Designing a nanobody against a Fusobacterium Fido domain-containing protein

Target, a Fido domain-containing protein from Fusobacterium: MDYQLKNSNSDGEKLKIILEYHIKFERIHPFSDGNGRTGRLIMLALMLENNLTPFVITVENKAKYMDILRNQDIESFVGLVEPLMEEEKKRIIAFKKLSNLQI

Starting nanobody, numbered sequentially along the chain: QVQLQESGGGTVQPGGSLKLSCSAAPEFMSSLRKAGWFRQAPGQEREFVAGITLKIGVTYYADSVKGRFTISRDNAMNAVYLQMNSVKAEDTAVYYCAADRTFTGFRFKDEFDYWGQGTQVTVSS

Predicted starting complex, target first:
Amino acid sequence: MDYQLKNSNSDGEKLKIILEYHIKFERIHPFSDGNGRTGRLIMLALMLENNLTPFVITVENKAKYMDILRNQDIESFVGLVEPLMEEEKKRIIAFKKLSNLQI
Amino acid sequence: QVQLQESGGGTVQPGGSLKLSCSAAPEFMSSLRKAGWFRQAPGQEREFVAGITLKIGVTYYADSVKGRFTISRDNAMNAVYLQMNSVKAEDTAVYYCAADRTFTGFRFKDEFDYWGQGTQVTVSS
Repeated sequence: MDYQLKNSNSDGEKLKIILEYHIKFERIHPFSDGNGRTGRLIMLALMLENNLTPFVITVENKAKYMDILRNQDIESFVGLVEPLMEEEKKRIIAFKKLSNLQI
Repeated sequence: QVQLQESGGGTVQPGGSLKLSCSAAPEFMSSLRKAGWFRQAPGQEREFVAGITLKIGVTYYADSVKGRFTISRDNAMNAVYLQMNSVKAEDTAVYYCAADRTFTGFRFKDEFDYWGQGTQVTVSS
């Protein structure tokens, strides 16, 4: 997995690899620490290491996320995650503007 | 008015290469979440070939073209491309560009609202 990420050429390829690993991790270790927090923390760390904007699964999306894991549905996972990453990018940009203006 | 416009179709020898383009106006392209290519051979249903997400660039391929075809995007040119390498006789079809403002999947034609008119690709020996 780390070797594949180092050889990736695009954010899309990196994201797909990370999400596929998360699906596999949750299949092998379903809720190993209760709520699947370990798998999501690993996913977050991998995203940050690869300069991808992280995301949070909201309460509104939890059922869809669980169906994605159950069905190992990488296409739907990408579709769920991409808009969440975009919203987080908007928050980061807005935060930087506020921080620069206040200084 | 044509919202998606394909180009680059034609005749190619087996084992050869061809590059298809799908272009749109910048305002329309910026509103899209996904694009892809489908193909339809005579007497067959339209089938998925390749797809790409337009914000991050995640790609998907039908098993029949994986390793031979590459989908890509060019934000500056407001275009999506299909690079077809190592083409085979069974790749002969009309190729359609498709796009959508939402993302629910890539595999089915009813997941796409916008379609080009199609471009013929013929692989002949």

All structures and binding effects described here are computed estimates, and none has been tested by experiment.

Problem 1. Binder Ile56, in CDR2, touches target Asp11, Leu15, Glu82 and Met85, with backbone hydrogen bonds to Gly12 and Glu82. Binder Gly57 grazes those last two. What does Ile56Gly/Gly57Met do?

Solution. Predicted binding is weaker, and the starting nanobody remains the parent sequence. The mutant has no reliable modeled position on the target. Glycine may leave a hydrophobic patch uncovered, though methionine could also contribute.

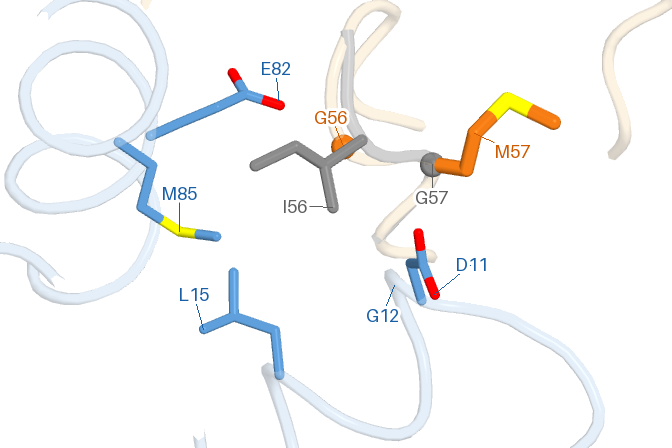
Ile56Gly/Gly57Met overlaid on the parent pose near target Leu15, Glu82 and Met85, with old side chains gray, new ones orange and target residues blue. These views use one predicted model apiece and draw its polar contacts as dashes; a bond that most other predictions lack is treated as absent in the text.

Problem 2. In CDR3, binder Phe103 rests against target Glu75 and Gly79, while binder Gly105 only brushes Glu75. How does Phe103Arg/Gly105Lys fare?

Solution. This mutant is predicted to bind much more tightly and becomes the parent sequence. Lys105 forms a salt bridge with target Asp73 and lies against Glu75, while Arg103 has no consistent partner. Binder Thr104 now meets target Gly79, and binder Arg33 trades its contacts with Glu82 and Pro83 for a hydrogen bond to the Gly79 backbone. Added positive charge probably suits this acidic surface, although neither substitution is tested alone.

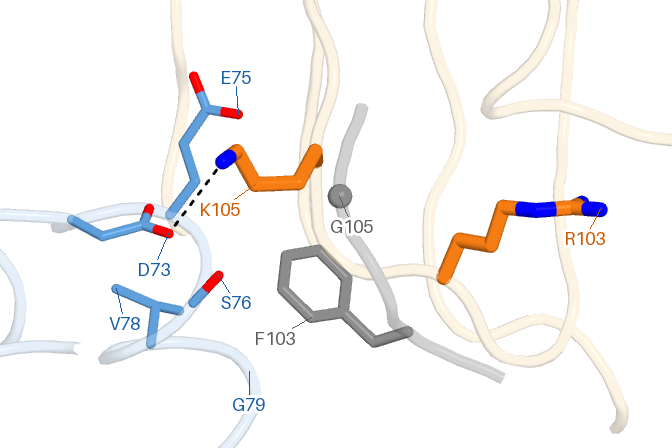
Phe103Arg/Gly105Lys beside target Asp73, Glu75 and Gly79.

Problem 3. Binder Thr104 touches target Gly79, and binder Lys105 pairs with target Asp73. What follows from Thr104Gly/Lys105Pro?

Solution. The predicted effect is strongly negative, so the parent sequence stays. No dependable pose emerges. Proline removes the charge that meets Asp73 and may also distort the loop.

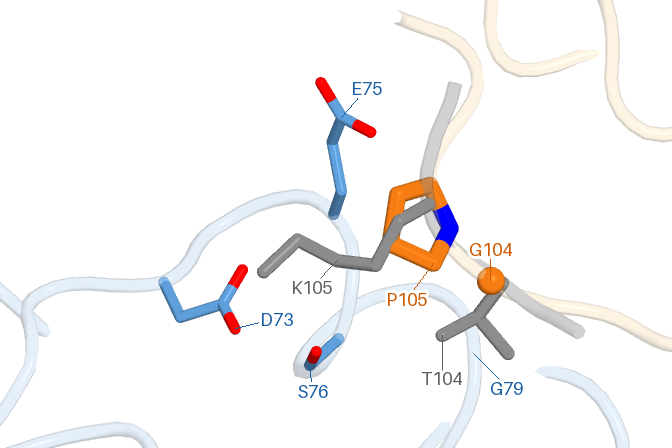
Thr104Gly/Lys105Pro beside target Asp73, Glu75 and Gly79.

Problem 4. Binder Tyr60 lies against target Lys16 and Glu75, and binder Lys105 reaches Asp73 and Glu75. What is expected of Tyr60Asn/Lys105Val?

Solution. Predicted binding is far weaker, and the mutant is dropped. Its placement is uncertain, but losing both an aromatic surface and a salt bridge is a plausible cause.

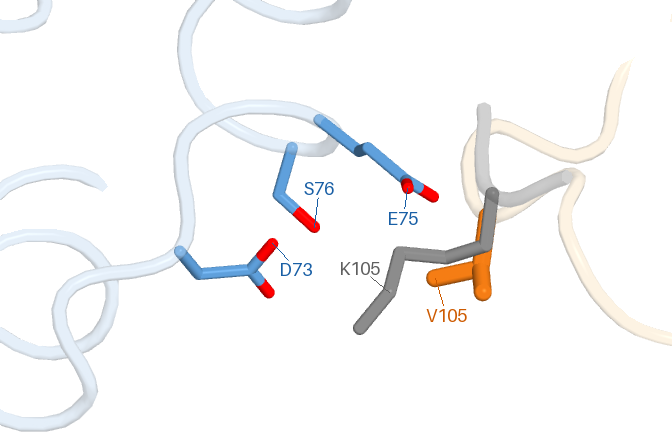
Lys105Val overlaid on the parent pose near target Asp73 and Glu75.

Problem 5. Binder Thr104 meets target Gly79. Binder Phe106 touches target Glu75 and makes a backbone hydrogen bond to it. How does Thr104Gln/Phe106Lys compare?

Solution. It is predicted to destabilize the complex greatly and is not kept. With no trustworthy pose, the cause is unclear, but extra positive charge evidently does not guarantee a gain.

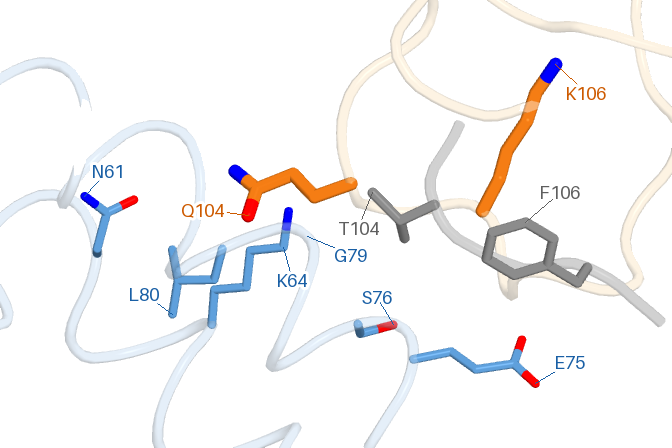
Thr104Gln/Phe106Lys overlaid on the parent pose near target Glu75, Ser76 and Gly79.

Problem 6. Binder Tyr60 contacts target Lys16 and Glu75, and binder Arg107 forms a salt bridge with that same glutamate. What happens with Tyr60Ile/Arg107Met?

Solution. The pair is predicted to be very harmful and is discarded. New contacts cannot be assigned reliably. Two nonpolar side chains probably make poor company for the charged Glu75.

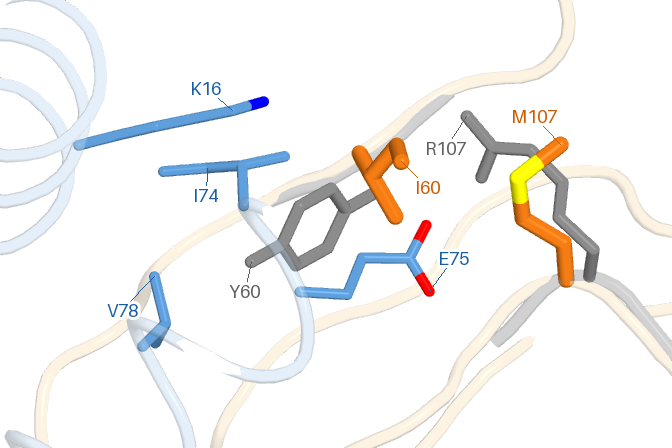
Tyr60Ile/Arg107Met overlaid on the parent pose near target Lys16 and Glu75.

Problem 7. Binder Thr53 hydrogen-bonds to target Glu82, while binder Tyr60 leans on target Lys16 and Glu75. What does Thr53Lys/Tyr60Ser do?

Solution. This mutant is predicted to bind much more weakly, leaving the parent sequence in place. Its pose is unresolved. Lysine may be too long to replace threonine despite its attractive charge, and serine offers much less surface than tyrosine.

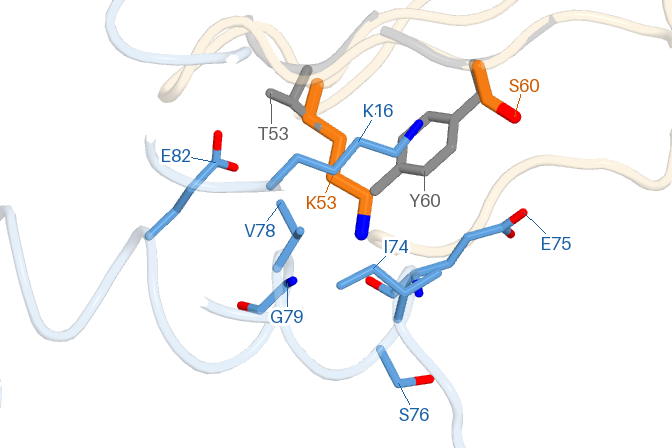
Thr53Lys/Tyr60Ser overlaid on the parent pose near target Lys16, Glu75 and Glu82.

Problem 8. Binder Thr104 sits against target Gly79, and binder Lys105 engages target Asp73 and Glu75. How does Thr104Gly/Lys105Gly fare?

Solution. The predicted effect is large and negative, and the mutant is set aside. Both glycines merely skim Glu75, and binder Arg33 loses its bond to Gly79. Binder Arg103 gains a salt bridge with target Glu82 and contact with Pro83, apparently too little to offset the missing Asp73 bridge and a more flexible loop.

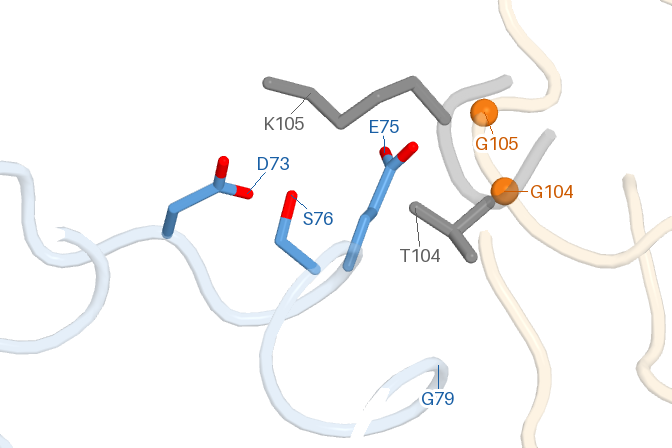
Thr104Gly/Lys105Gly beside target Asp73, Glu75 and Gly79.

Problem 9. Binder Phe106 and Arg107 both hold target Glu75, through a backbone hydrogen bond and a salt bridge respectively. What follows from Phe106Leu/Arg107Pro?

Solution. Much weaker predicted binding rules it out, and the model cannot place it with confidence. Proline cannot form the salt bridge and may bend the neighboring backbone away from Glu75.

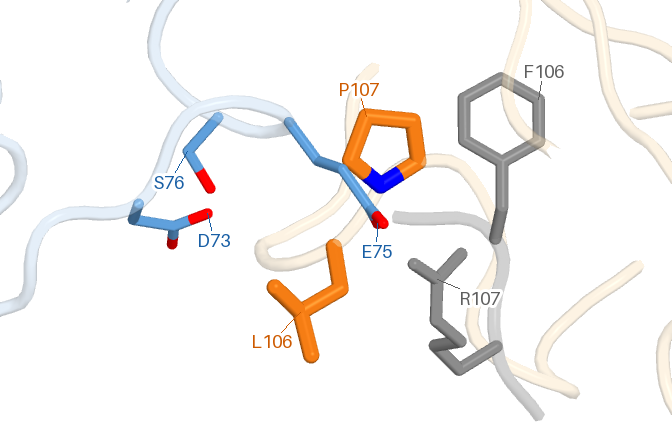
Phe106Leu/Arg107Pro overlaid on the parent pose near target Asp73, Glu75 and Ser76.

Problem 10. Binder Thr53 hydrogen-bonds to target Glu82, and binder Lys105 pairs with target Asp73. What is the effect of Thr53Val/Lys105Pro?

Solution. It is predicted to destabilize the complex severely and is not adopted. No reliable pose is available. Valine resembles threonine but lacks its hydroxyl, so polar links to both acidic residues are probably lost.

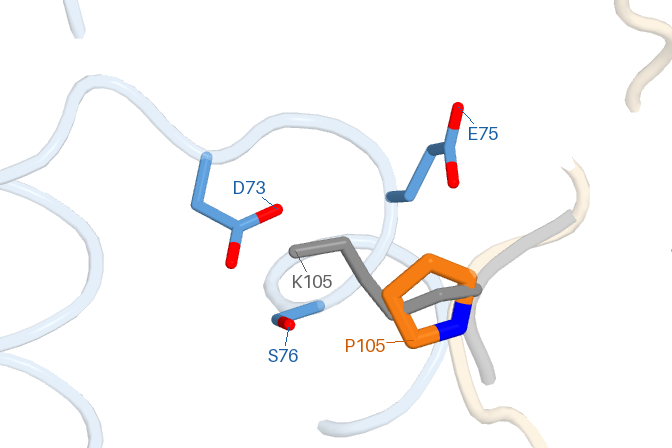
Lys105Pro overlaid on the parent pose near target Asp73 and Glu75.

Problem 11. In the parent sequence, Ile56 touches target Asp11, Leu15 and Glu82, with a backbone hydrogen bond to the last. Binder Thr104 meets target Gly79. What does Ile56Tyr/Thr104Gly do?

Solution. Predicted binding is stronger, and this mutant becomes the parent sequence, retaining Arg103 and Lys105. Tyr56 lies along target Glu82, Met85 and Glu86, hydrogen-bonds to Glu86 and Lys89, and bonds backbone to backbone with Gly12. Binder Lys55 gains a salt bridge with target Glu86, and binder Arg103 contacts Glu82. Gly104 makes only glancing contact, while binder Arg33 and Lys105 lose their contacts with Gly79 and Glu75 respectively.

Tyrosine probably suits this site because it offers both a broad ring and a polar tip, though its contribution is not isolated. The tolerance of Gly104 here also suggests that losing Lys105 is the larger problem in mutants 3 and 8.

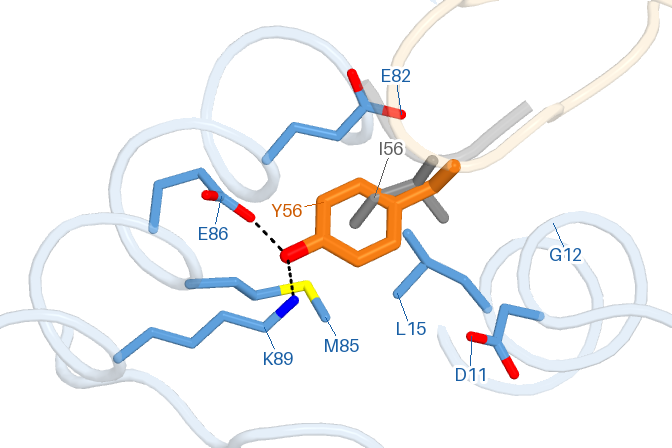
Ile56Tyr among target Gly12, Glu82, Met85, Glu86 and Lys89.

Problem 12. Binder Gly57 grazes target Gly12, and binder Tyr60 contacts target Lys16 and Glu75. How does Gly57Phe/Tyr60His compare?

Solution. The mutant is predicted to bind more weakly and is dropped. Phe57 still only grazes Gly12, and His60 touches target Ile74 and Glu75 but leaves Lys16. Binder Val58 gains contact with target Leu15, yet binder Lys55 and Arg107 lose their salt bridges. A shift across the interface may therefore be responsible.

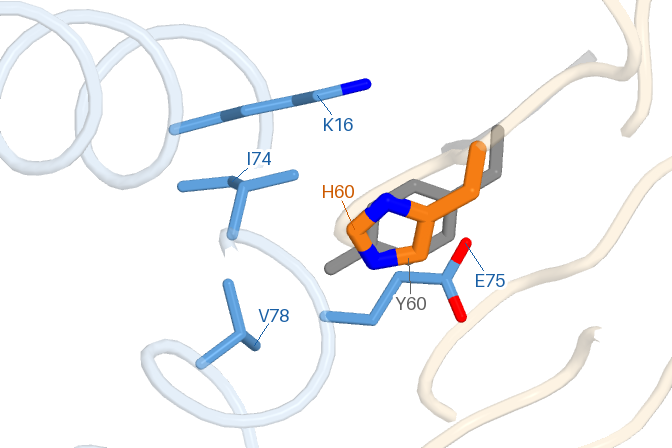
Tyr60His beside target Lys16, Ile74 and Glu75.

Problem 13. Binder Val58 nestles among target Gly12, Lys16 and Val78, while binder Arg107 pairs with target Glu75. What happens with Val58Ile/Arg107Tyr?

Solution. The predicted effect is strongly negative, so the parent sequence stands. Ile58 keeps the valine's contacts and adds target Leu15, but Tyr107 hardly reaches Glu75. The lost salt bridge is the likelier cause.

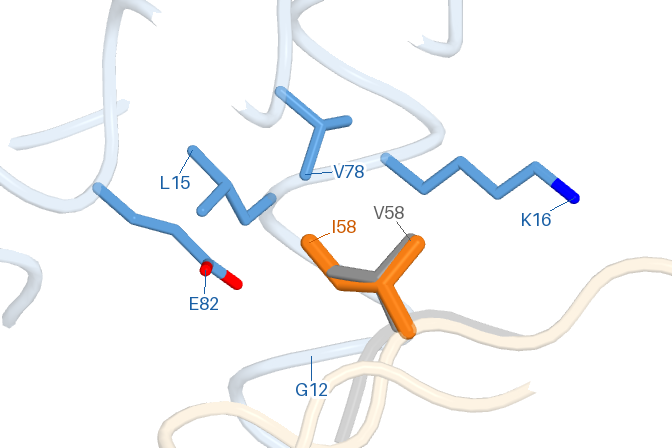
Val58Ile among target Gly12, Leu15, Lys16 and Val78.

Problem 14. Binder Thr59 makes a backbone hydrogen bond to target Lys16, and binder Arg107 bridges to target Glu75. What is expected of Thr59Trp/Arg107Asn?

Solution. These substitutions are predicted to be very harmful and are not kept. The pose is uncertain. Short, neutral asparagine cannot reproduce the arginine's salt bridge, a loss that fits the other mutants at 107, though the bulky tryptophan may add to the cost.

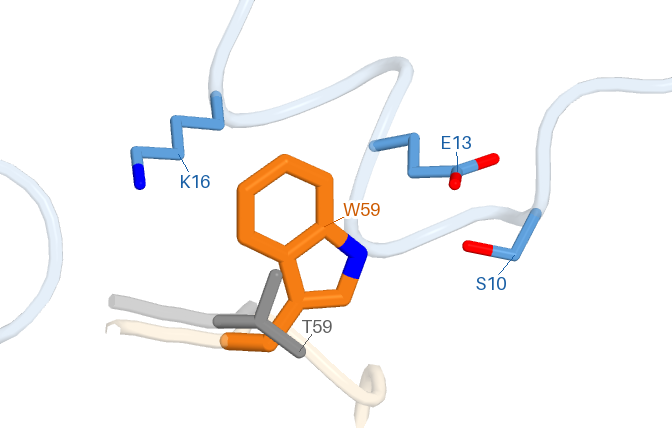
Thr59Trp near target Ser10, Glu13 and Lys16.

Problem 15. Binder Phe28, in CDR1, has no lasting target contact, whereas binder Lys55 forms a salt bridge with target Glu86. What does Phe28Leu/Lys55Gly do?

Solution. Predicted binding is about the same, and the parent sequence is retained. Leu28 finds no partner, and Gly55 just brushes target Glu82. Binder Tyr56 exchanges its bond to target Lys89 for a backbone hydrogen bond to Glu82, while binder Arg103 no longer rests against Glu82. The Lys55 bridge may be worth little, or the new bond may compensate.

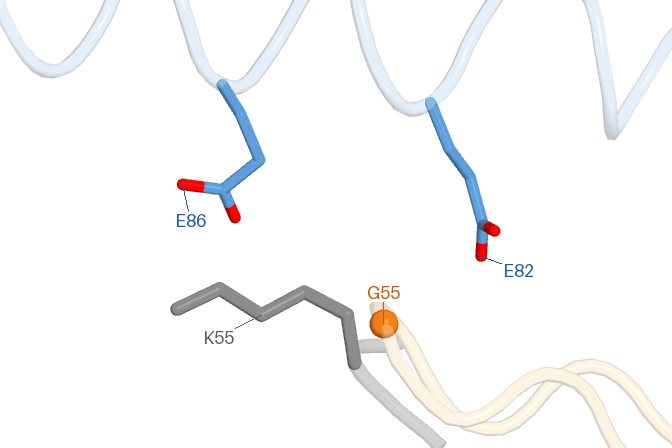
Lys55Gly beside target Glu82 and Glu86.

Problem 16. Binder Ser30 has no regular partner on the target, and binder Lys55 pairs with target Glu86. How does Ser30Ala/Lys55Gly fare?

Solution. The pair is predicted to be harmless, but offers no clear gain and is not adopted. Ala30 remains unengaged, and Gly55 makes only faint contact. Binder Tyr56 again gains a backbone bond to target Glu82 while losing its links to Glu86 and Lys89, which suggests those links are replaceable.

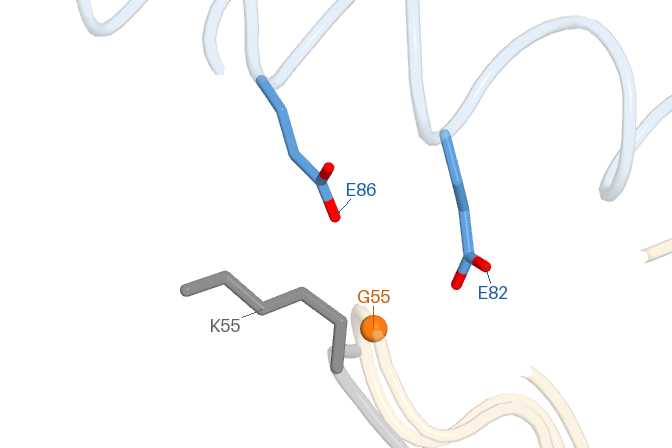
Lys55Gly with target Glu82 and Glu86.

Problem 17. Binder Lys55 bridges to target Glu86, and binder Phe106 lies against target Glu75 with a backbone hydrogen bond. What follows from Lys55Gly/Phe106Ile?

Solution. The predicted effect is roughly neutral, and the parent sequence stays. Ile106 preserves both interactions with Glu75, so an aromatic ring seems unnecessary there. Binder Tyr56 swaps its hydrogen bonds to target Glu86 and Lys89 for a backbone bond to Glu82. Binder Arg103 takes up a salt bridge with Glu86, perhaps standing in for the lysine.

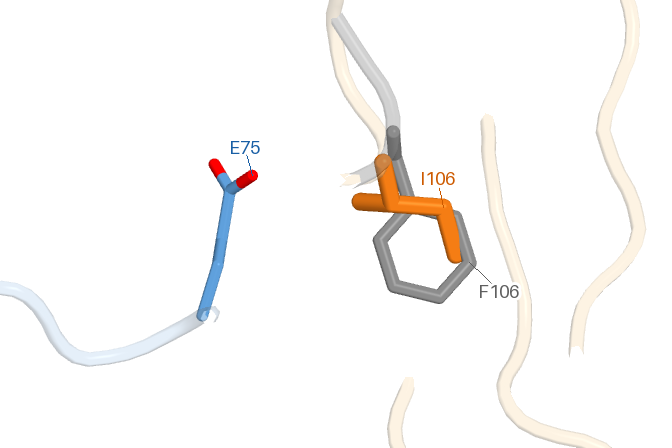
Phe106Ile beside target Glu75.

Problem 18. Neither Phe28 in the binder's CDR1 nor Arg101 in its CDR3 touches the target consistently. What is the effect of Phe28Leu/Arg101Gln?

Solution. Predicted binding is essentially unchanged, and the substitutions are not carried forward. Neither new residue engages the target, which probably explains the tolerance.

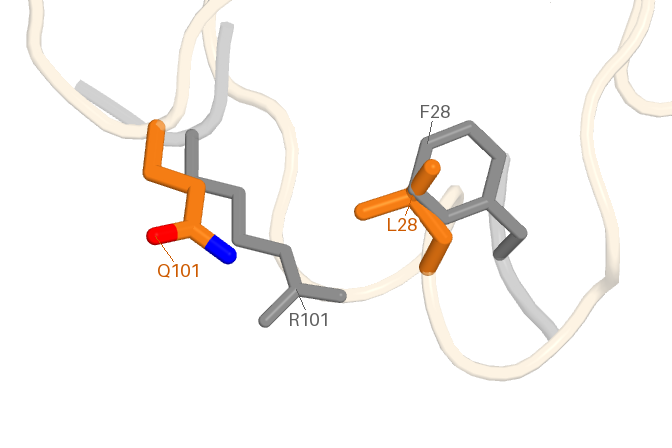
Phe28Leu/Arg101Gln, with no target residue close enough to be drawn.

The best design overall is mutant 11, which carries Ile56Tyr/Phe103Arg/Thr104Gly/Gly105Lys. It has a confidently modeled interface and is predicted to bind much more tightly than the starting nanobody.

Final sequence: QVQLQESGGGTVQPGGSLKLSCSAAPEFMSSLRKAGWFRQAPGQEREFVAGITLKYGVTYYADSVKGRFTISRDNAMNAVYLQMNSVKAEDTAVYYCAADRTRGKFRFKDEFDYWGQGTQVTVSS

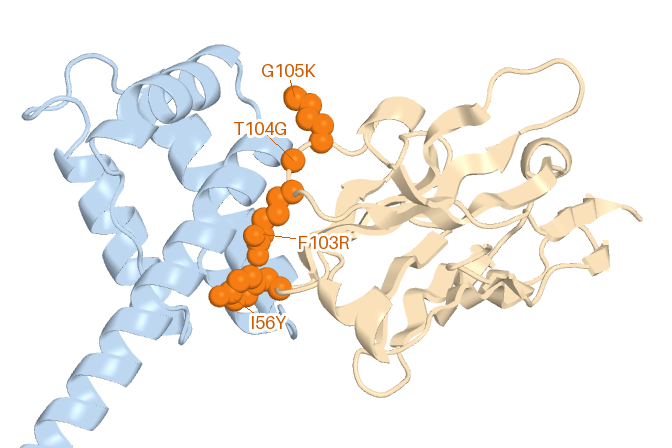
The whole final complex, with the target pale blue, the binder pale orange and side chains that differ from the start as orange spheres.

The predictions favor a binder that meets this target's acidic residues with well-placed positive charges in CDR3. Binder Lys105 pairs with target Asp73 and binder Arg107 with target Glu75, and every mutant replacing either has much weaker predicted binding, though always alongside a second substitution. Binder Arg103 adds a bridge to target Glu82 in the final model. At binder position 106, phenylalanine or isoleucine can preserve the contact and backbone bond with Glu75.

In CDR2, the predictions favor a small hydrogen-bonding threonine at 53 facing target Glu82, and a tyrosine at 56 spanning target Glu82, Met85 and Glu86. Binder Val58 supplies a compact nonpolar contact with target Gly12, Lys16 and Val78, the backbone of binder Thr59 bonds to Lys16, and the aromatic binder Tyr60 covers Lys16 and Glu75.

Binder positions 28, 30, 55 and 101 appear tolerant of the substitutions tried. Allowing for the fact that substitutions come in pairs, the predictions argue against removing the charge at 105 or 107, placing proline at either, shrinking Tyr60, giving up the hydroxyl at 53, or stripping the side chain from 56.